The surface covered by this nanobody was a set of β-strands and neighboring loops on dihydrodiol dehydrogenase from Actinomycetes, offering both nonpolar side chains and exposed backbone. All structures and outcomes described here were computed, and none was measured in an assay.

Target: MKPVGEPITVANEFTEVVVQRVDTRNGSRLLITAPRTGQSISLDALEVEALTWQNPRTLAAMVGNSRAPLLPDEPEGRDDGLA

Starting nanobody: QVQLVESGGGPVEAGGSLRLSCAASGRGAEDYNLAWFRQAPGKEREFLSVLYWIIDIPSIADSVKGRFTMSRDPAKITVYLQMNGLKPEDTAVYYCAAALALKNVRFTDSRNLDDWGQGTQVTVSS

Predicted starting complex, target first:
């Protein structure tokens, strides 16, 4: 994969997030990293578009459950990243 | 597959310093984020740090923040763990681990990581 452009920092008094566009052979993605908590996720274009359909209640629920996914992992050996 | 080789372990006196290295190799090695863990005898593996490779930013566990730092040499696809102010309780086998940067992985849980080095022993004497 190849980084495109400069990383973008989005921060407030509580947290800092670094957003980096990367290009892969399957298209562009956003790498979103929260270094203070050690979390990172990559989103493709469909996943980013899905955020534009969310409403303030959904976003508030995600922020209210920080450090954990809104839907918990399944109890069996399901992989978070889905191989 | 990425291959990880740790080095730089050994005996050190309390209060001393040591620098560990983890060299990553194999096809696509530069596409991985690289992390350090340690395992003391009779304990579970403990997350220490991860370097998010593409942005060159480390995240360090609170338990070692201020004493341990992480850096890289991009030409060698190598990460370093600089350990200062070492204590006898830092005695452990130190492991390098990796996950693809595009895989959505929580590095603080060792069960999410499939690529590990063989480990290097660090022994801190009083």
């Amino acid at each position: 994969m190849k980084p495109v452009g400069e990383p973008i920092t989005v921060a407030n008094e509580f947290t800092e997030v670094v957003v980096q566009r990367v290009d892969t052979r399957n298209g562009s993605r956003l790498l979103i990293t929260a270094p203070r908590t050690g979390q990172s996720i990559s989103l493709d274009a469909l996943e980013v578009e899905a955020l534009t359909w969310q409403n303030p209640r959904t976003l508030a629920a995600m922020v209210g459950n920080s450090r954990a996914p809104l839907l918990p992992d399944e109890p069996e050996g399901r992989d978070d990243g889905l191989a | 597959q990425v291959q990880l080789v740790e080095s730089g372990g050994g005996p050190v006196e309390a209060g001393g310093s040591l620098r560990l290295s983890c060299a990553a190799s194999g096809r696509g090695a530069e596409d991985y984020n690289l992390a350090w863990f340690r395992q003391a005898p009779g304990k579970e593996r403990e997350f220490l740090s991860v370097l998010y490779w593409i942005i060159d930013i480390p995240s360090i566990a609170d338990s070692v923040k201020g004493r341990f730092t992480m850096s890289r040499d991009p030409a060698k696809i190598t990460v370093y763990l600089q350990m200062n102010g070492l204590k006898p309780e830092d005695t452990a086998v130190y492991y390098c681990a990796a996950a693809l940067a595009l895989k959505n992985v929580r590095f603080t849980d060792s069960r999410n990581l499939d690529d590990w080095g063989q480990g290097t022993q660090v022994t801190v004497s009083s």

Residues were numbered sequentially along each chain, without an antibody numbering scheme. Every mutation was in the nanobody, and each mutant was made from and compared with the reference, the best design up to that point.

Ile55→Leu/Ser59→Thr changed two CDR2 residues. Ile55 lay against the target's Val18, Gln20 and Thr33, while Ser59 hydrogen-bonded to the backbone of its Pro35 and Gly38. The pair was predicted to be unfavorable for binding. Leucine reached Pro7 but left Thr33, and threonine kept only the bond to Pro35. Either loss could have been responsible.

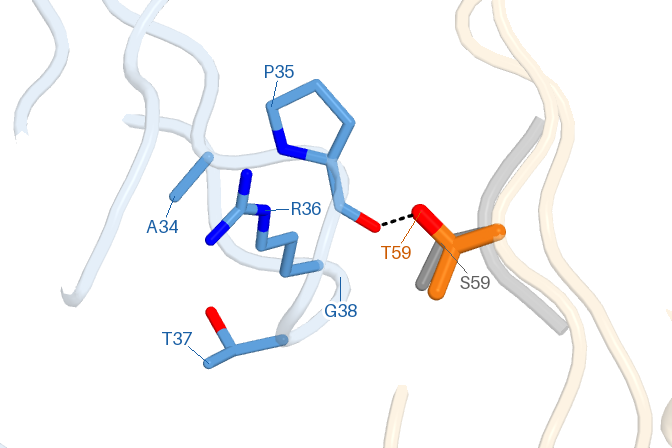
Ser59→Thr beside target Pro35 and Gly38, with the old side chain gray, the new one orange and target residues blue. Here and below, any dashes link polar atoms that lie close in one sampled model; only those that persist from model to model count as bonds in the text.

Val105→Gly/Leu113→Met altered CDR3, where Val105 only grazed the target's Ser40 and Leu113 made no lasting contact. With these mutations, contact with the target was expected to strengthen, and the mutant became the reference. Gly105 formed a backbone-to-backbone hydrogen bond with Ser40, and the nanobody's Tyr52 shifted from target Gly38 and Gln39 toward Pro35. Glycine's flexibility may have helped the loop settle against the strand, although Met113, still making no contact, was never tested separately.

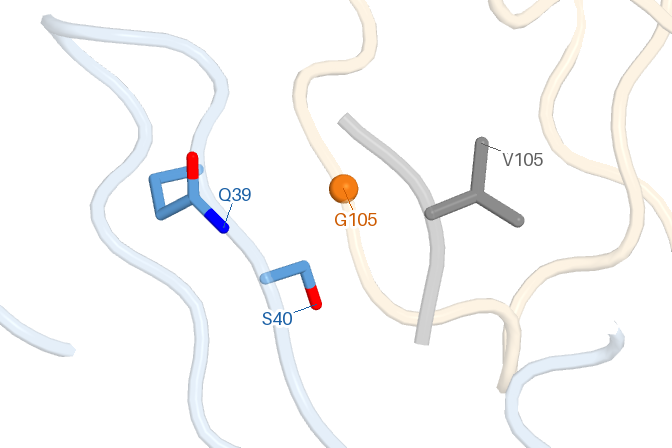
Val105→Gly beside target Gln39 and Ser40.

Leu102→Val/Phe107→Arg replaced two hydrophobic CDR3 residues. Leu102 nestled among the target's Met1, Val22, Leu31 and Ser42, and Phe107 rested on Ser40 while bonding to Gly38 backbone to backbone. The resulting complex was modelled as less stable. The shorter valine no longer reached Val22 or Leu31, arginine merely brushed the target, and the bond from Gly105 disappeared. Both nonpolar packing and backbone pairing seemed to suffer.

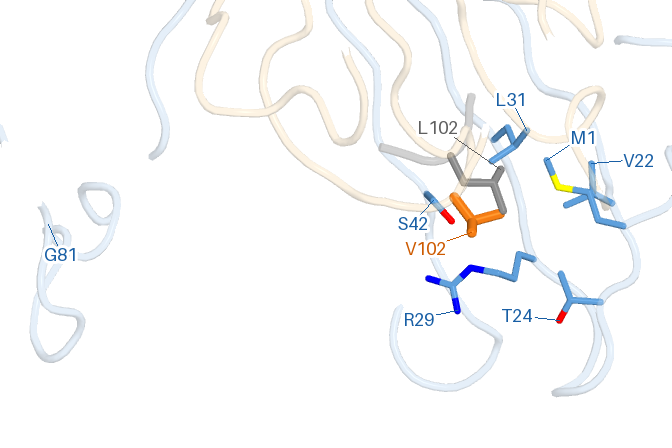
Leu102→Val among target Met1, Val22, Arg29, Leu31 and Ser42.

Tyr52→Gly removed a CDR2 ring that lay over the target's Thr33 and Pro35 and hydrogen-bonded to the Pro35 backbone. This form was predicted to perform far worse than the reference. It could not be placed reliably on the target, which suggested that the ring had been an anchor.

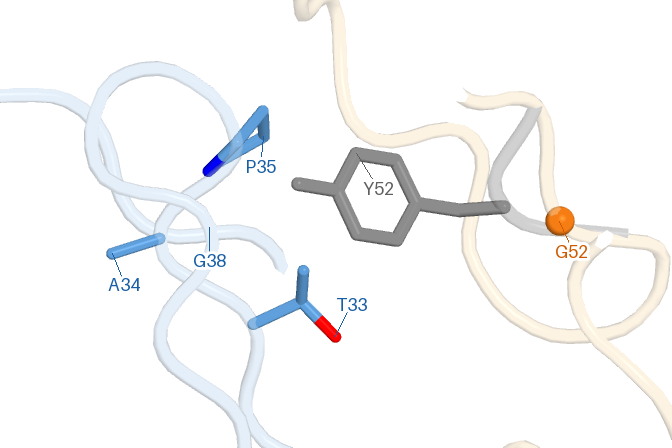
Tyr52→Gly, laid onto the earlier design's pose, near target Thr33, Pro35 and Gly38.

Tyr52→Trp put a larger ring at the same site over target Thr33 and Pro35. The mutation was predicted to make the nanobody a tighter binder, and it was carried forward. Tryptophan gave up the bond to Pro35 but spread across Thr33, Gly38 and Ser40, while the nanobody's Asn104 gained a bond to the backbone of target Ser42. Broad aromatic coverage of these small residues apparently mattered more than tyrosine's hydrogen bond.

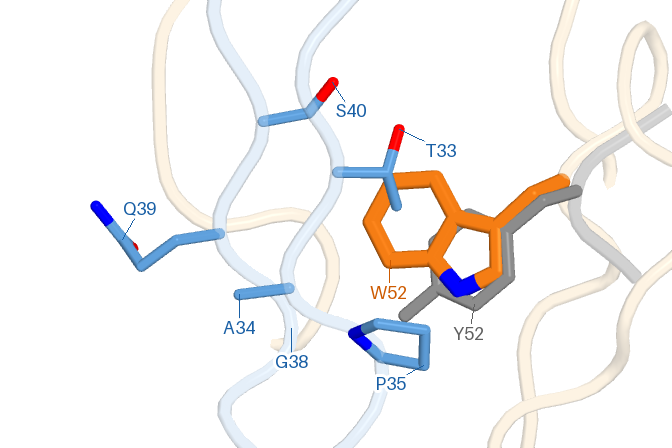
Tyr52→Trp beside target Thr33, Pro35, Gly38 and Ser40.

Arg111→Gly removed a CDR3 side chain that had only marginal contact with the target's Glu76. It was computed to be neutral for binding, and the reference stayed. Glycine made no lasting contact, so the opposite charges had probably contributed little.

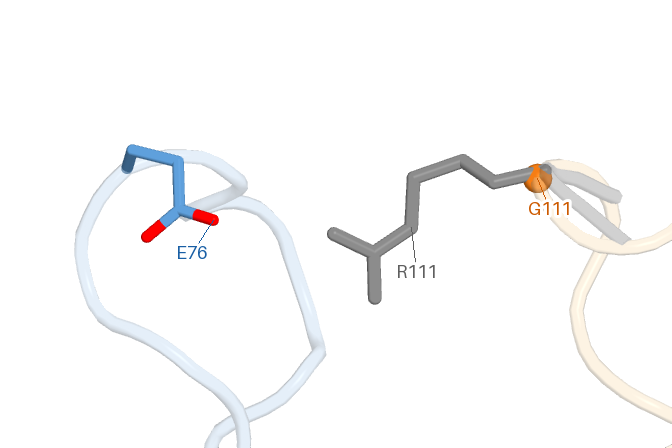
Arg111→Gly near target Glu76.

Ile55→Met/Arg111→Asp reversed that charge near Glu76 and gave a flexible side chain to the position facing target Val18, Gln20 and Thr33. Contact with the target was expected to persist essentially unchanged, and neither mutation was kept. Methionine touched the same residues as isoleucine, and aspartate stayed clear of the target. Some packing by the nanobody's Asp31 and Ile54 was lost, apparently at little cost.

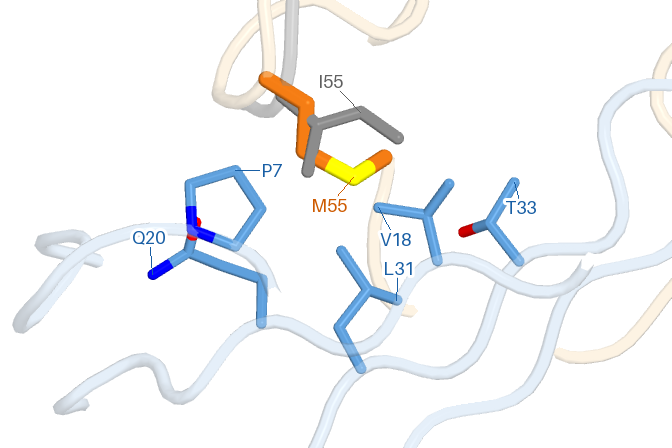
Ile55→Met facing target Val18, Gln20 and Thr33.

Asn104→Ala/Gly105→Val altered the CDR3 segment running along the target strand. Asn104 touched target Ile41 and bonded to the Ser42 backbone, while Gly105 paired with Ser40. Following these mutations, the predicted complex was less stable. Alanine kept the Ile41 contact but lost the hydrogen bond. Valine preserved the Ser40 pairing, yet the nanobody's Leu102 withdrew from target Val22 and Leu31, hinting that the loop sat differently.

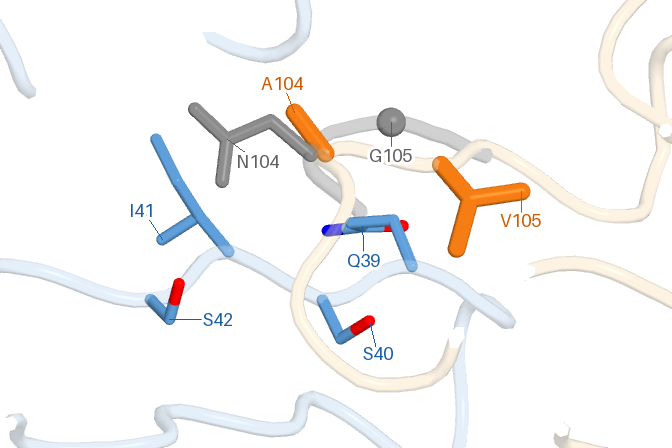
Gly105→Val and Asn104→Ala along target Gln39 to Ser42.

Gly105→Ala/Thr108→Gly added a methyl group opposite target Ser40 and removed a side chain that skimmed target Thr37 and Gly38. In the model, this form performed worse than the reference. The Ser40 bond survived again, Gly108 made no lasting contact, and the nanobody's Ile54 and Leu102 both lost target Val22. A side chain at 105 may have disturbed nearby packing, although neither mutant isolated that effect.

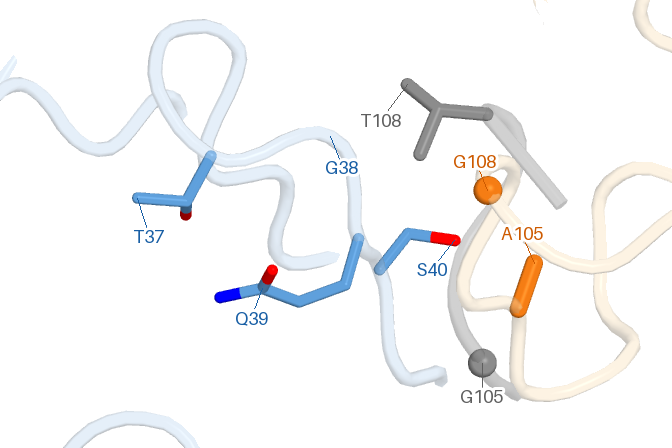
Gly105→Ala and Thr108→Gly along target Thr37 to Ser40.

Ile57→Val shortened a CDR2 residue that leaned on the target's Pro35. The prediction was a looser binder than the reference. Valine still touched Pro35, but the nanobody's Ile54 lost target Val22 and Leu31. The missing methyl group may therefore have acted indirectly, by changing how CDR2 was seated.

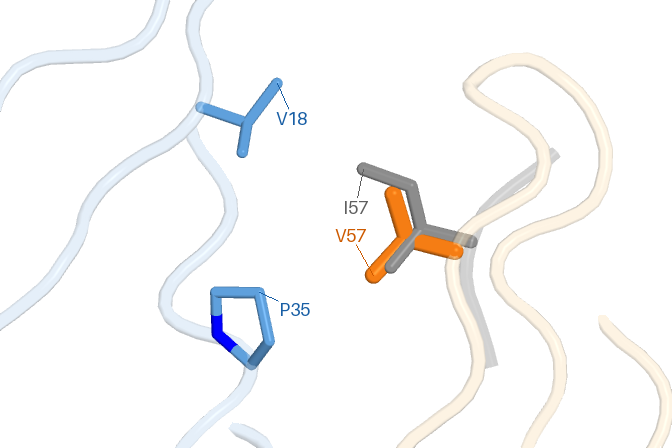
Ile57→Val near target Val18 and Pro35.

Ile55→Trp/Pro58→Thr enlarged the side chain facing target Val18, Gln20 and Thr33 and replaced a proline that had no lasting contact. The pair was predicted to be favorable for binding and became the reference. Trp55 kept isoleucine's partners, added Pro7 and Leu31, and hydrogen-bonded to Gln20. An indole, with its wide nonpolar face and NH donor, plausibly suited this mixed patch. Thr58 stayed off the target, but an effect on loop shape could not be excluded.

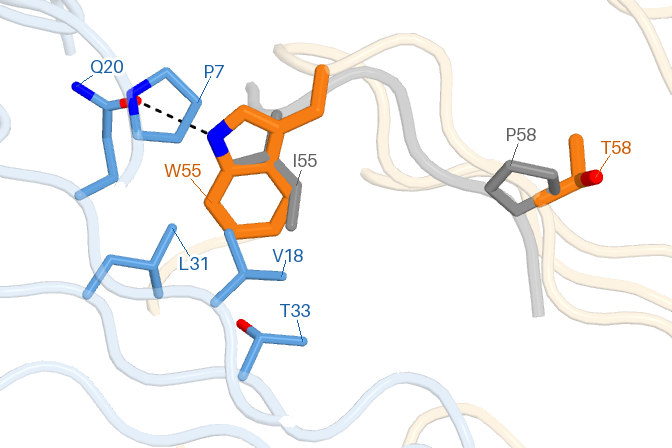
Ile55→Trp and Pro58→Thr, with target Pro7, Val18, Gln20, Leu31 and Thr33.

Ser59→Asn/Gly105→Pro changed two residues that bonded to target backbone, at Pro35 and Ser40 respectively. With both applied, contact with the target was expected to weaken sharply. No dependable bound arrangement emerged. Proline lacks a backbone NH and restricts the chain, so it could have broken the strand pairing, while asparagine may have been too long for serine's place.

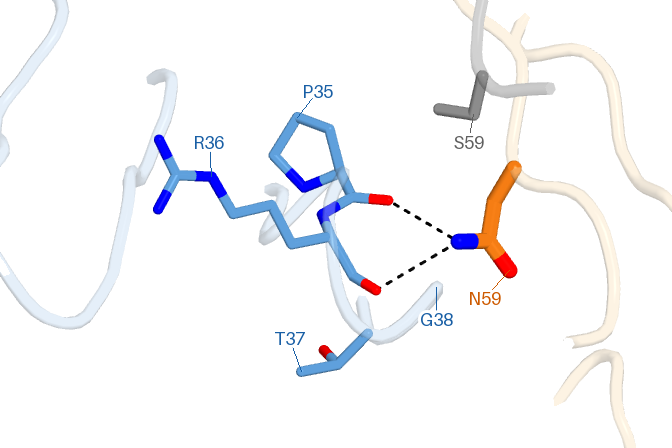
Ser59→Asn beside target Pro35 to Gly38.

Asp31→Trp/Ser59→Phe put aromatic rings in place of two small polar residues. Asp31, in CDR1, bonded to the backbone of target Met1, and Ser59 to that of Pro35. The complex was computed to be far less stable. Its geometry was too uncertain to read contacts from, but lost hydrogen bonds or crowding at either site could have explained the drop.

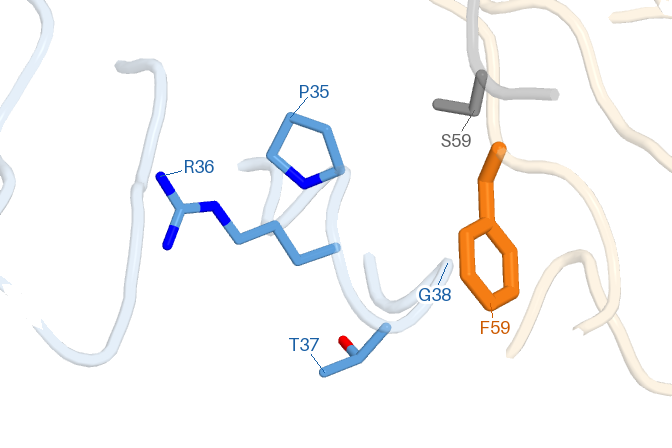
Ser59→Phe beside target Pro35 to Gly38.

Leu102→Arg/Phe107→Tyr introduced a charge where leucine met target Met1, Val22 and Leu31, and added a hydroxyl to the ring on target Ser40. This form was predicted to perform far worse than the reference. No trustworthy placement was found. Arginine in a largely nonpolar pocket, close to the target's own Arg29, was the likelier cause, though tyrosine was not tested alone.

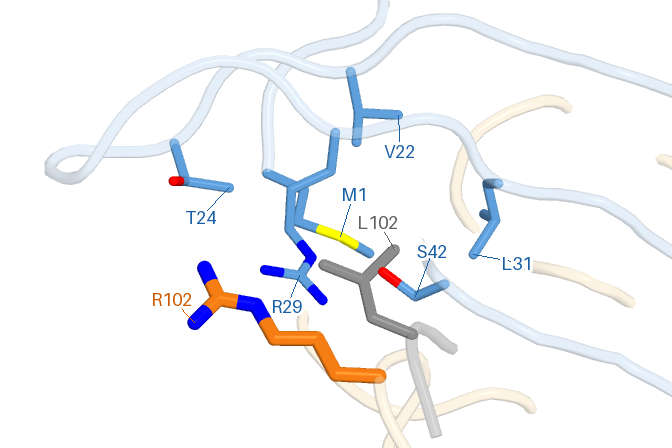
Leu102→Arg among target Met1, Val22, Arg29 and Leu31.

Leu102→Thr/Thr108→Ile put a small polar residue into the same pocket and a nonpolar one where threonine skimmed target Thr37 and Gly38. The expected result was a much looser binder. Thr102 made only glancing contacts and lost the backbone bond to target Ser42, whereas Ile108 remained as peripheral as its predecessor. This pointed to an underfilled pocket as the main problem.

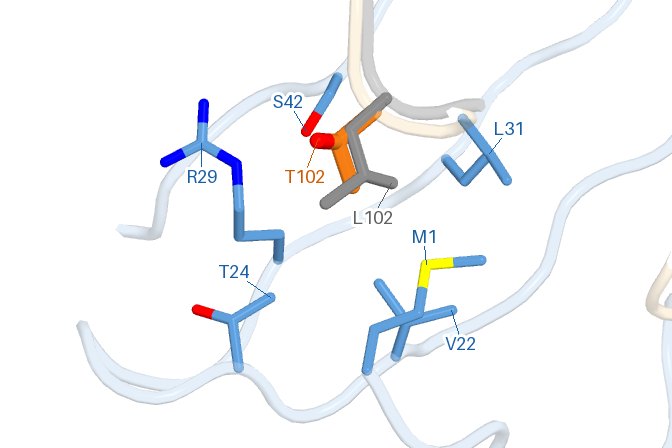
Leu102→Thr among target Met1, Val22, Thr24, Leu31 and Ser42.

Trp55→Ala/Arg111→Thr removed the indole spanning target Pro7, Val18, Gln20, Leu31 and Thr33, and replaced an arginine that by then made no lasting contact. The pair was predicted to be strongly unfavorable for binding. Alanine only brushed Pro7 and Val18, and Thr111 stayed off the target. Since position 111 had tolerated other changes, losing the tryptophan was the probable cause.

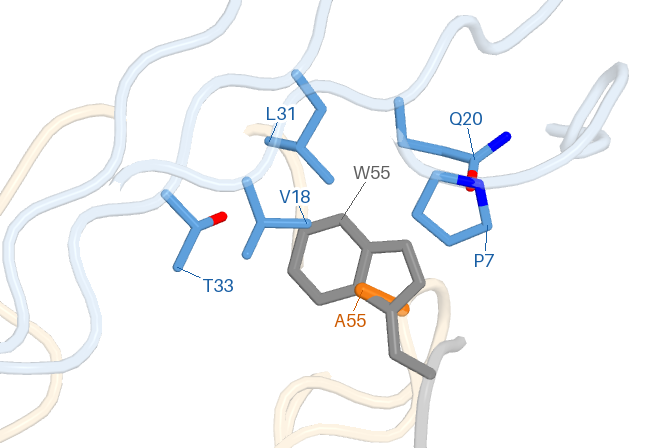
Trp55→Ala facing target Pro7, Val18, Gln20, Leu31 and Thr33.

The best design overall carried Tyr52→Trp/Ile55→Trp/Pro58→Thr/Val105→Gly/Leu113→Met. It was predicted to bind far better than the starting nanobody, and its interface was modelled with confidence.

Final nanobody: QVQLVESGGGPVEAGGSLRLSCAASGRGAEDYNLAWFRQAPGKEREFLSVLWWIWDITSIADSVKGRFTMSRDPAKITVYLQMNGLKPEDTAVYYCAAALALKNGRFTDSRNMDDWGQGTQVTVSS

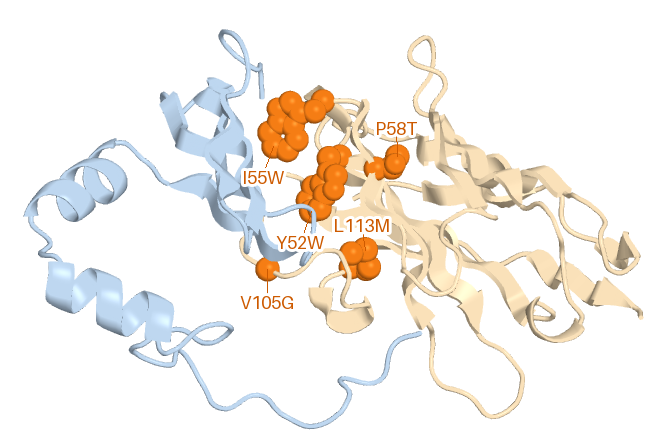
The final complex, with the target pale blue, the nanobody pale orange and side chains that differ from the start as orange spheres.

Taken together, the predictions favored broad aromatic side chains in CDR2: Trp52 over the target's Thr33, Pro35 and Gly38, and Trp55 over its patch around Val18, Gln20 and Leu31. In CDR3 they favored leucine at 102, filling the pocket of target Met1, Val22 and Leu31, with Asn104, Gly105 and Phe107 hydrogen-bonding along the target backbone from Gly38 to Ser42. Isoleucine was preferred to valine at 57, and the small polar Asp31 and Ser59 were best left in place, while position 111 appeared tolerant. The changes to avoid were stripping the rings from 52 or 55, putting a shorter or charged residue at 102, and, on the evidence of paired mutations only, adding bulk at 59 or any side chain at 105.